User: A loop glutamine lies among the heavy-chain loops where this antibody Fv meets its target, a DUF4156 domain-containing protein from Neisseria.

The target: MKYTLLTITGAFFLLSACSSHTYIKTGKPEDIAQIKHICIIPNSKSTPATYHQNLAASLSAKGISSETVTLGDSRLYTPECKYNLRYHSTGNTKQIKKIAVLIRTPQYEVRRVKYTIKNSNDTIDQQTDAVVNLLLAH

The starting Fv: VH: QVQLQQSGPELVKPGVSVKISCKASGYIVNHYGLYWVKQRPGQGLEWIGWISFNQGITKYNEKFKGKATLTADTSSSTASMQLSSLTSEDSAVYFCAREHDYSLAYWGQGTSVTVSS VL: DIVLTQSPASLAVSLGQRATISCRASESVSFLGIDSLNWYQQKPGQPPKLLIYRASSLASGIPARFSGSGSRTDFTLTINPVEADDVATYYCQQSRDYPVTFGSGTKLEIK

Predicted starting complex, target first:
Amino acid sequence: MKYTLLTITGAFFLLSACSSHTYIKTGKPEDIAQIKHICIIPNSKSTPATYHQNLAASLSAKGISSETVTLGDSRLYTPECKYNLRYHSTGNTKQIKKIAVLIRTPQYEVRRVKYTIKNSNDTIDQQTDAVVNLLLAH
Amino acid sequence: QVQLQQSGPELVKPGVSVKISCKASGYIVNHYGLYWVKQRPGQGLEWIGWISFNQGITKYNEKFKGKATLTADTSSSTASMQLSSLTSEDSAVYFCAREHDYSLAYWGQGTSVTVSS
Amino acid sequence: DIVLTQSPASLAVSLGQRATISCRASESVSFLGIDSLNWYQQKPGQPPKLLIYRASSLASGIPARFSGSGSRTDFTLTINPVEADDVATYYCQQSRDYPVTFGSGTKLEIK
């Protein structure tokens, strides 16, 4: 059994070996419903180095197409890349320990989420879906 | 050469409204957000809000909701801020500044607003 | 709101010496492994001028005698050596959360 809170507040007794902590700030939440395509900016300091692929797969499962675009590329100003995703992750190919994600346009921030995972049996895909669900919540 | 040219100083009586303009040049205005900042004499800097040119999308500091109204016109590359129901507390220099990647490298020259009876 | 506390409020430094200005945030300004903490210089009658962004990155056209350090909540602007042109007020600013906030400022003078 697993439970996740925005802030972990005291359950009386251990019910599960898993807990998670989330941080969310929203700049322009009305944009979320408009997102059909996301340009992911790969982060070479993230682990695993392939984590942008896990993000892309989770987005695709929600009907959102994506592509990778290097920071500074003029494609980030095209209509297709109106929304770009920035991230930083720590972990390995099987599990993530921390992930921060941010969606913005060239002009303003839409939403950011930080998701810290403690003692979870979730796979990296389940963890990625959890953070993407928070990022895209209406 | 990025430039933000603001309208000239304003001397006004309490209770009226004033509109300050900021004309952008040297860049594509739809690629960056525009911030507005207040500075009272002898005091620090306060963020008022930001606006996008393309769709006129805004975000306000709660302190300035009802006081400041931000608008923008892409065709003229001009953003404007209207300050309503002016009091002596509104006497300040007001800056526009271009946001890029969470910092403000380009600023307008400032517009002085003086509210006096 | 994230409150930025600068110290000292004013500072007098001899030409050629080191000036150190502190900025303390009421909560972490870190996100994505980046501290969104910027430093500006302002001279009377002028707009602020960006010196340092992301805590430690030198802005374009700014001399290397300006540097920034620190992380999360504690940040320092260092001017070494101080020159006459450095007489100004210095502000820190955070862009991690809305509202965007500025420090109270530090006035640098030559003694």
């Amino acid at each position: 059994m697993k439970y996740t809170l925005l802030t972990i507040t005291g359950a009386f007794f251990l019910l599960s070996a898993c807990s998670s902590h989330t941080y969310i700030k929203t700049g322009k939440p009305e944009d979320i419903a408009q997102i059909k395509h996301i340009c992911i900016i790969p982060n070479s300091k993230s682990t695993p180095a392939t984590y942008h692929q896990n993000l892309a797969a989770s987005l695709s499962a929600k009907g959102i197409s994506s592509e990778t675009v290097t920071l500074g590329d003029s494609r980030l100003y095209t209509p297709e890349c109106k929304y770009n995703l920035r991230y930083h992750s720590t972990g390995n190919t099987k599990q993530i320990k921390k992930i921060a994600v941010l969606i913005r346009t060239p002009q303003y921030e839409v939403r950011r989420v930080k998701y810290t995972i403690k003692n979870s049996n979730d796979t990296i895909d389940q963890q990625t879906d959890a953070v993407v669900n928070l990022l895209l919540a209406h | 050469q990025v430039q933000l040219q603001q309208s000239g100083p304003e001397l006004v009586k309490p209770g009226v409204s004033v509109k300050i303009s900021c004309k952008a040049s040297g860049y594509i205005v739809n690629h960056y957000g525009l911030y507005w900042v207040k500075q009272r004499p002898g005091q620090g800097l306060e963020w008022i809000g930001w606006i996008s040119f393309n769709q006129g999308i805004t975000k306000y500091n709660e302190k300035f909701k009802g006081k400041a109204t931000l608008t923008a016109d892409t065709s003229s590359s001009t953003a404007s801020m209207q300050l309503s129901s002016l009091t002596s507390e509104d006497s300040a220099v007001y800056f526009c500044a271009r946001e890029h990647d969470y910092s403000l490298a380009y600023w307008g020259q400032g517009t002085s607003v003086t509210v006096s009876s | 709101d994230i409150v930025l506390t600068q110290s000292p409020a004013s500072l007098a430094v001899s030409l050629g010496q080191r000036a150190t200005i502190s900025c303390r945030a009421s909560e972490s300004v870190s996100f994505l492994g980046i501290d969104s903490l910027n430093w500006y210089q302002q001279k009377p009658g002028q707009p602020p001028k960006l010196l340092i962004y992301r805590a430690s990155s030198l802005a374009s056209g700014i001399p290397a005698r300006f540097s920034g350090s620190g992380s999360r909540t504690d940040f320092t602007l260092t001017i070494n050596p101080v020159e006459a042109d450095d007489v100004a007020t210095y502000y820190c600013q955070q862009s991690r959360d809305y509202p965007v906030t500025f420090g109270s400022g530090t006035k640098l003078e030559i003694k």

What surrounds that glutamine?

Expert: It is Q107, numbering sequentially along each chain. Heavy-chain CDR-H1 and CDR-H2 gather around it and the target's Y108, while CDR-H3 forms salt bridges with the target's R86 and R104. Light-chain F31 and L32 rest on the target's strands. All structures and binding outcomes here are computed, not measured. Each step is compared with the template, the best design so far.

User: What does heavy-chain I57R do?

Expert: The modelled interface improves, and this becomes the template. In CDR-H2, isoleucine lies against the target's K28 and Y108. Arginine keeps that packing and adds a salt bridge to the target's D31, while heavy-chain T58 gains a backbone hydrogen bond to K28. A polar side chain probably suits this charged patch better.

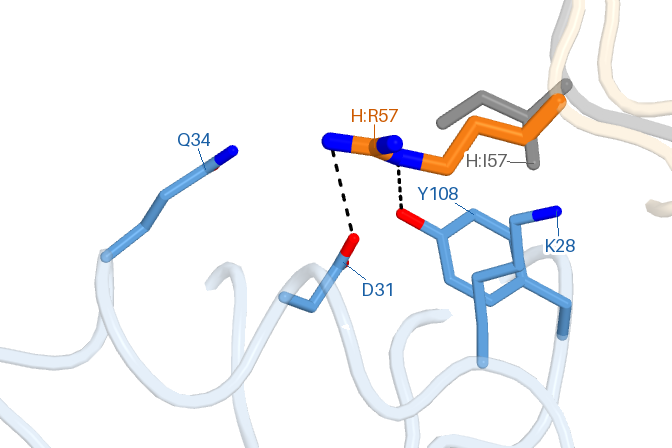
Heavy-chain I57R near the target's K28, D31 and Y108, with the old side chain gray, the new one orange and target residues blue. Here and below, any dashes link polar atoms that lie close in one sampled model; the text counts only contacts that most of the models share.

User: How about heavy-chain H31M with light-chain R96Y?

Expert: The calculation strongly disfavors the pair. In CDR-H1, methionine keeps histidine's contact with the target's Y77 and reaches T78. In CDR-L3, arginine packs against the target's Y23 and makes backbone hydrogen bonds to K25 and R112, whereas tyrosine only grazes them. That loosening may matter, but this step cannot separate the swaps.

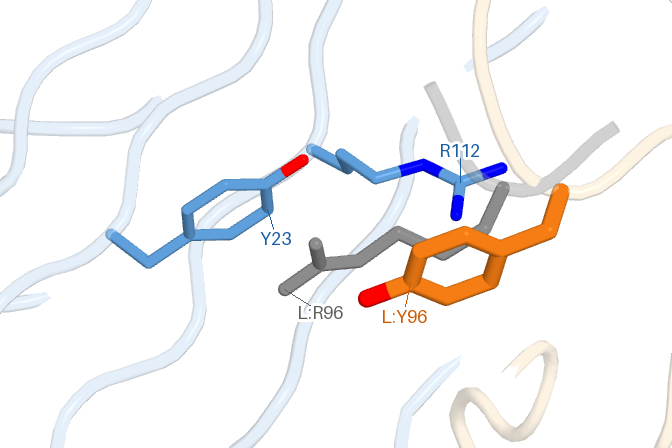
Light-chain R96Y beside the target's Y23 and R112.

User: And light-chain R96Y with heavy-chain G33A?

Expert: The modelled interface holds level, so the template stays. This time the tyrosine packs against and hydrogen-bonds to the target's Y23, keeping the backbone bond to K25. In CDR-H1, alanine's methyl group rests on the target's Q107, which glycine hardly reaches. R96Y can therefore be tolerated, at least in this company.

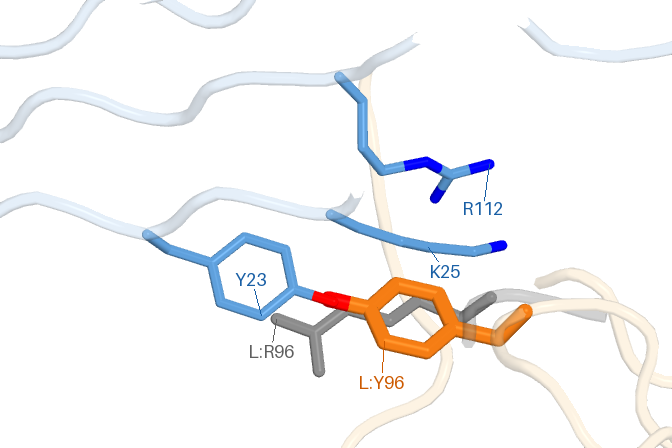
Light-chain R96Y with the target's Y23, K25 and R112.

User: What comes of heavy-chain H31M plus Q55R?

Expert: The modelled interface deteriorates sharply. In the template, H31 touches the target's Y77, and Q55 in CDR-H2 has no consistent partner. The variant cannot be placed reliably, leaving no new contacts to interpret.

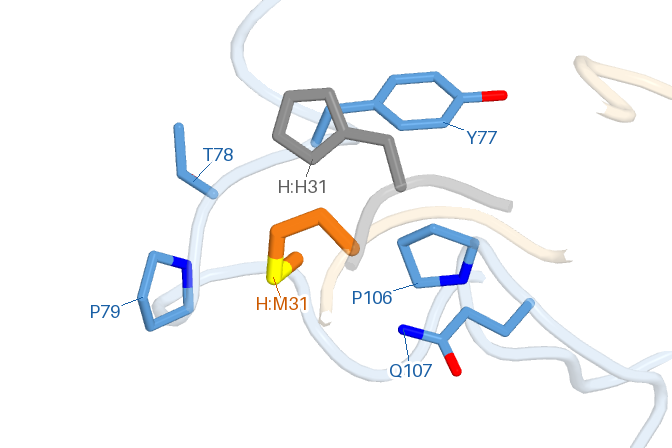
Heavy-chain H31M near the target's Y77, T78, P106 and Q107.

User: Does heavy-chain F53N change things?

Expert: The calculation is essentially indifferent, and the swap is not kept. This CDR-H2 phenylalanine has no lasting target contact, and asparagine merely brushes the target's Q107. Heavy-chain V29 and S52 gain hydrogen bonds to Q107, without a net benefit.

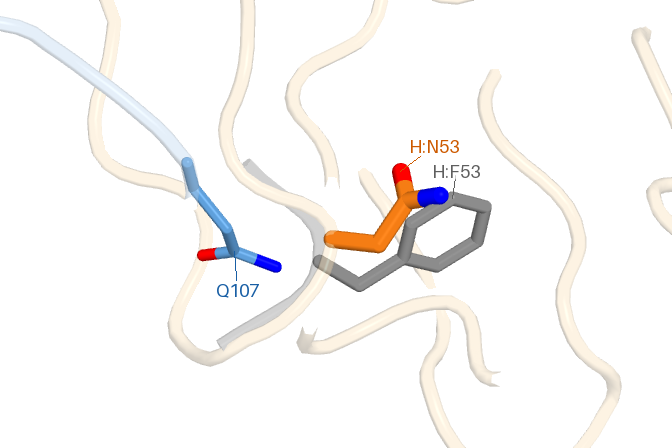
Heavy-chain F53N beside the target's Q107.

User: What about heavy-chain D101S with light-chain S95M?

Expert: These are heavily disfavored by the calculation, which finds no dependable pose. Serine removes the CDR-H3 charge that pairs with the target's R86. Methionine adds bulk in CDR-L3, where S95 skims the target's K25 and R112. Losing the salt bridge is a plausible cause, though either swap could be responsible.

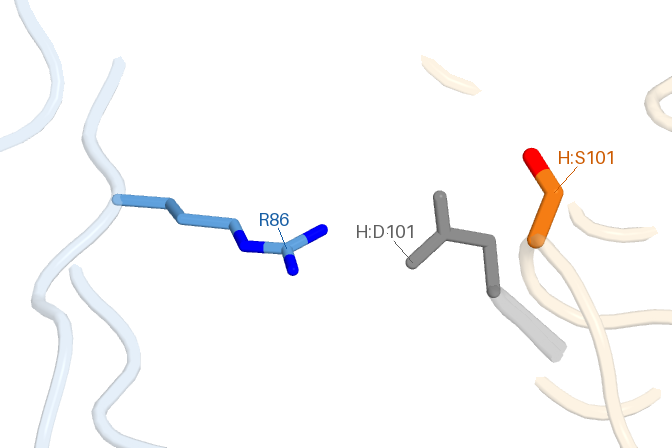
Heavy-chain D101S, laid onto the earlier design's pose, with the target's R86.

User: And heavy-chain H31M alone?

Expert: The modelled interface deteriorates badly. Histidine's packing on the target's Y77 gives way to an uncertain pose. On this template the swap is harmful by itself, so it could account for the losses in both earlier pairs containing it.

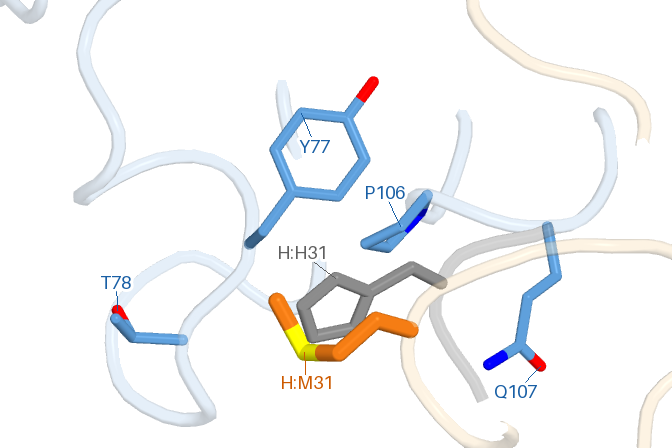
Heavy-chain H31M with the target's Y77, T78, P106 and Q107.

User: How do heavy-chain D101Y and light-chain L32F fare?

Expert: The calculation disfavors them by a wide margin and settles on no trustworthy arrangement. Tyrosine cannot keep aspartate's salt bridge to the target's R86. In CDR-L1, leucine nestles among the target's R86, Y87, H88, A100 and L102, where a rigid ring might fit poorly. Their separate effects are unknown.

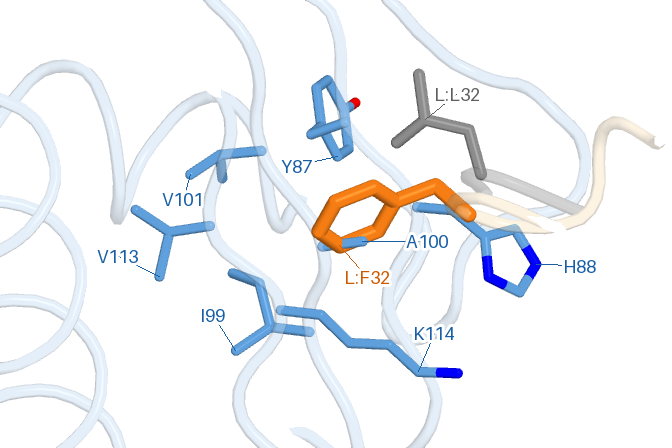
Light-chain L32F, laid onto the earlier design's pose, near the target's Y87, H88, A100 and V101.

User: What happens with heavy-chain H31S?

Expert: Serine is strongly disfavored by the calculation. Like histidine, it touches the target's Y77. Elsewhere, light-chain F31 loses the target's V113, while light-chain D97 gains a salt bridge to the target's K25. These contacts do not explain so large a drop.

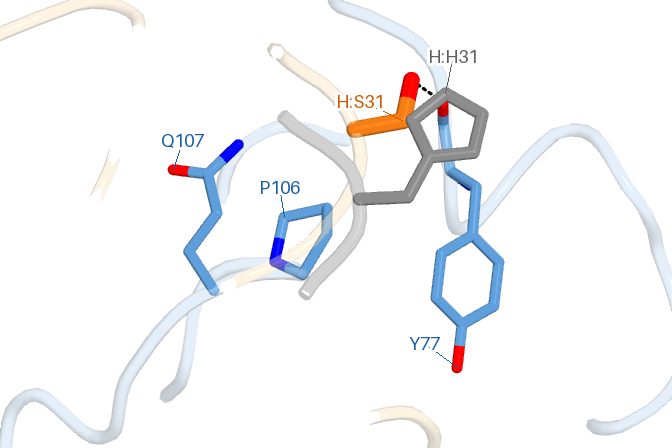
Heavy-chain H31S beside the target's Y77, P106 and Q107.

User: And heavy-chain G33A together with S52T?

Expert: The calculation favors this pair, making it the new template. Alanine again meets the target's Q107, and threonine in CDR-H2 keeps serine's packing on Q107 and Y108. Each adds a methyl group, which may make the fit snugger, though neither can be credited alone. The gain comes even though heavy-chain E99 loses its salt bridge to the target's R104.

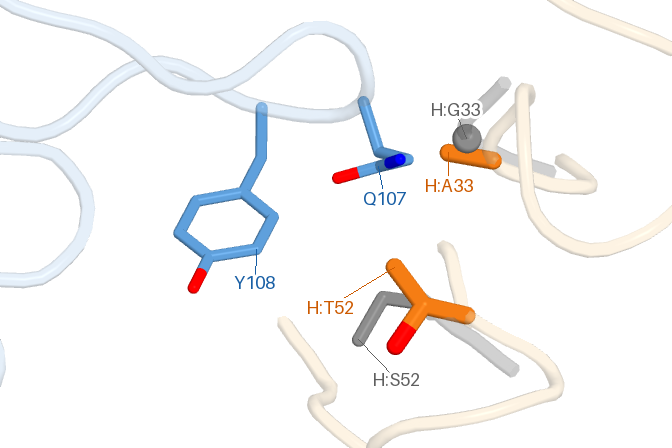
Heavy-chain S52T and G33A against the target's Q107 and Y108.

User: What about heavy-chain H31M with E99D?

Expert: The modelled interface improves, and both swaps enter the template. Methionine extends from the target's Y77 to T78 and P106. In CDR-H3, the shorter aspartate stays only marginally in touch with the target's R104, much like glutamate. Heavy-chain Y32 and H100 now pack against Y77, and D101 gains a backbone hydrogen bond to it.

H31M is harmful on the earlier template, so context apparently matters. Heavy-chain D99, A33 or T52 may let the loops settle around Y77, but which is responsible remains open.

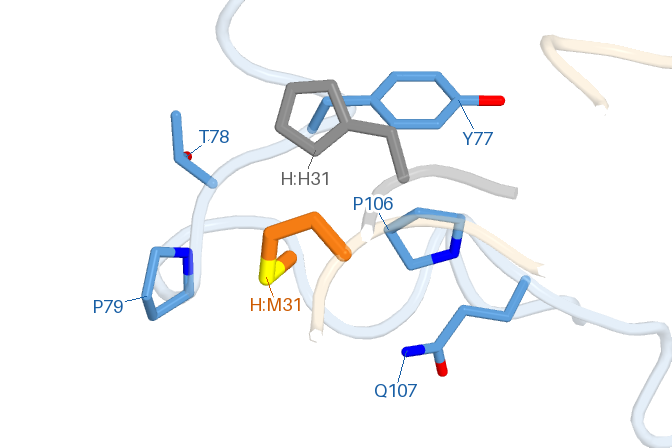
Heavy-chain H31M among the target's Y77, T78, P79 and P106.

User: How does heavy-chain Y102F do with light-chain L32F?

Expert: A steep deterioration of the modelled interface follows, with no credible pose. Y102 in CDR-H3 packs against and hydrogen-bonds to the target's R104 and E109, and phenylalanine lacks its hydroxyl. L32F again enlarges the leucine lying on the target's strands. Both pairs containing L32F do poorly, but it is never tested alone.

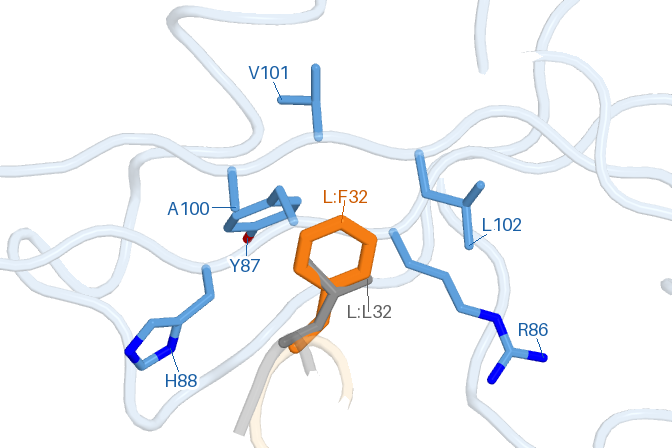
Light-chain L32F near the target's R86, Y87, H88, A100 and L102.

User: What does light-chain G33N bring?

Expert: The modelled interface is about the same, so glycine stays. This CDR-L1 position trades a backbone hydrogen bond to the target's K45 for packing on H88, which light-chain L32 gives up. The exchanges seem to cancel.

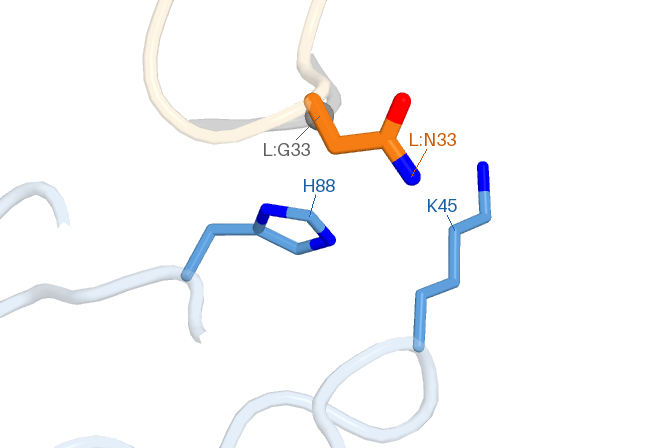
Light-chain G33N with the target's K45 and H88.

User: And heavy-chain A33Q?

Expert: The calculation comes out strongly against it. Glutamine keeps alanine's packing on the target's Q107 and adds a hydrogen bond to its backbone. However, heavy-chain T52 loses the target's Y108, and heavy-chain T58 loses its bond to the target's K28. The longer side chain probably displaces CDR-H2, costing more than the new bond provides.

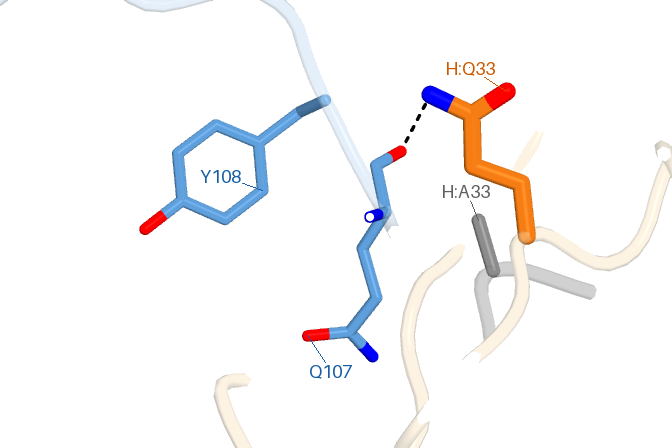
Heavy-chain A33Q beside the target's Q107 and Y108.

User: What about heavy-chain R57H?

Expert: The modelled interface neither improves nor deteriorates appreciably, and arginine stays. Arginine packs against the target's E30 and Y108, with a salt bridge to D31 and a hydrogen bond to Y108. Histidine simply packs against K28 and Y108, so the salt bridge appears dispensable here.

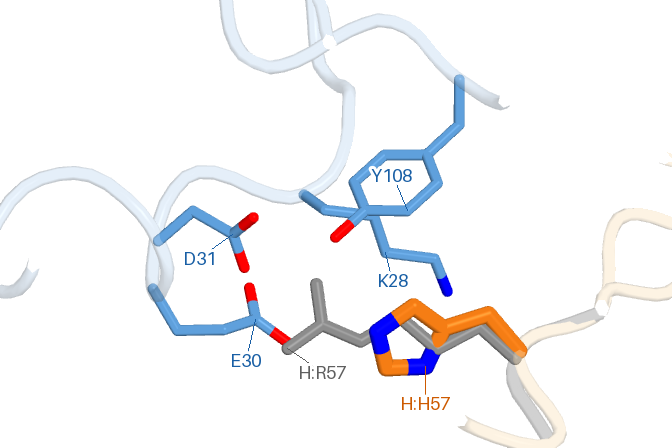
Heavy-chain R57H with the target's K28, E30, D31 and Y108.

User: Which design comes out best overall?

Expert: The template carrying heavy-chain H31M, G33A, S52T, I57R and E99D, with the light chain unchanged. The calculation favors it far above the start and models its interface confidently.

Its sequence: VH: QVQLQQSGPELVKPGVSVKISCKASGYIVNMYALYWVKQRPGQGLEWIGWITFNQGRTKYNEKFKGKATLTADTSSSTASMQLSSLTSEDSAVYFCARDHDYSLAYWGQGTSVTVSS VL: DIVLTQSPASLAVSLGQRATISCRASESVSFLGIDSLNWYQQKPGQPPKLLIYRASSLASGIPARFSGSGSRTDFTLTINPVEADDVATYYCQQSRDYPVTFGSGTKLEIK

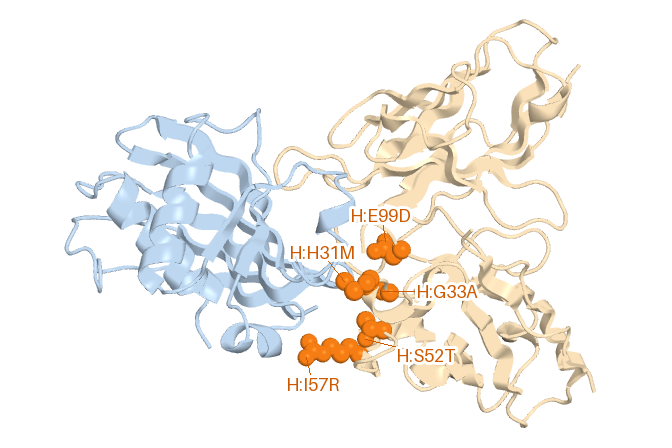
The whole final complex, with the target pale blue, the binder pale orange and side chains that differ from the start as orange spheres.

User: So what does this target want from a binder?

Expert: Around the target's Q107 and Y108, the predictions favor compact side chains, heavy-chain A33 and T52 together, and disfavor glutamine at heavy-chain 33. Heavy-chain 57 does well with a polar residue that also packs on Y108, either arginine or histidine. At the target's Y77, heavy-chain M31 is favored only alongside A33, T52 and D99. Without them, histidine does much better than methionine or serine.

The predictions also support keeping acidic heavy-chain D101 opposite the target's R86, the hydroxyl-bearing heavy-chain Y102 at the target's R104 and E109, and aliphatic light-chain L32 on the strands, although that evidence comes only from paired swaps. Heavy-chain 53 and light-chain 33 each tolerate asparagine. Avoid gaining a hydrogen bond at the expense of neighboring contacts, and do not assume a swap behaves the same on every template.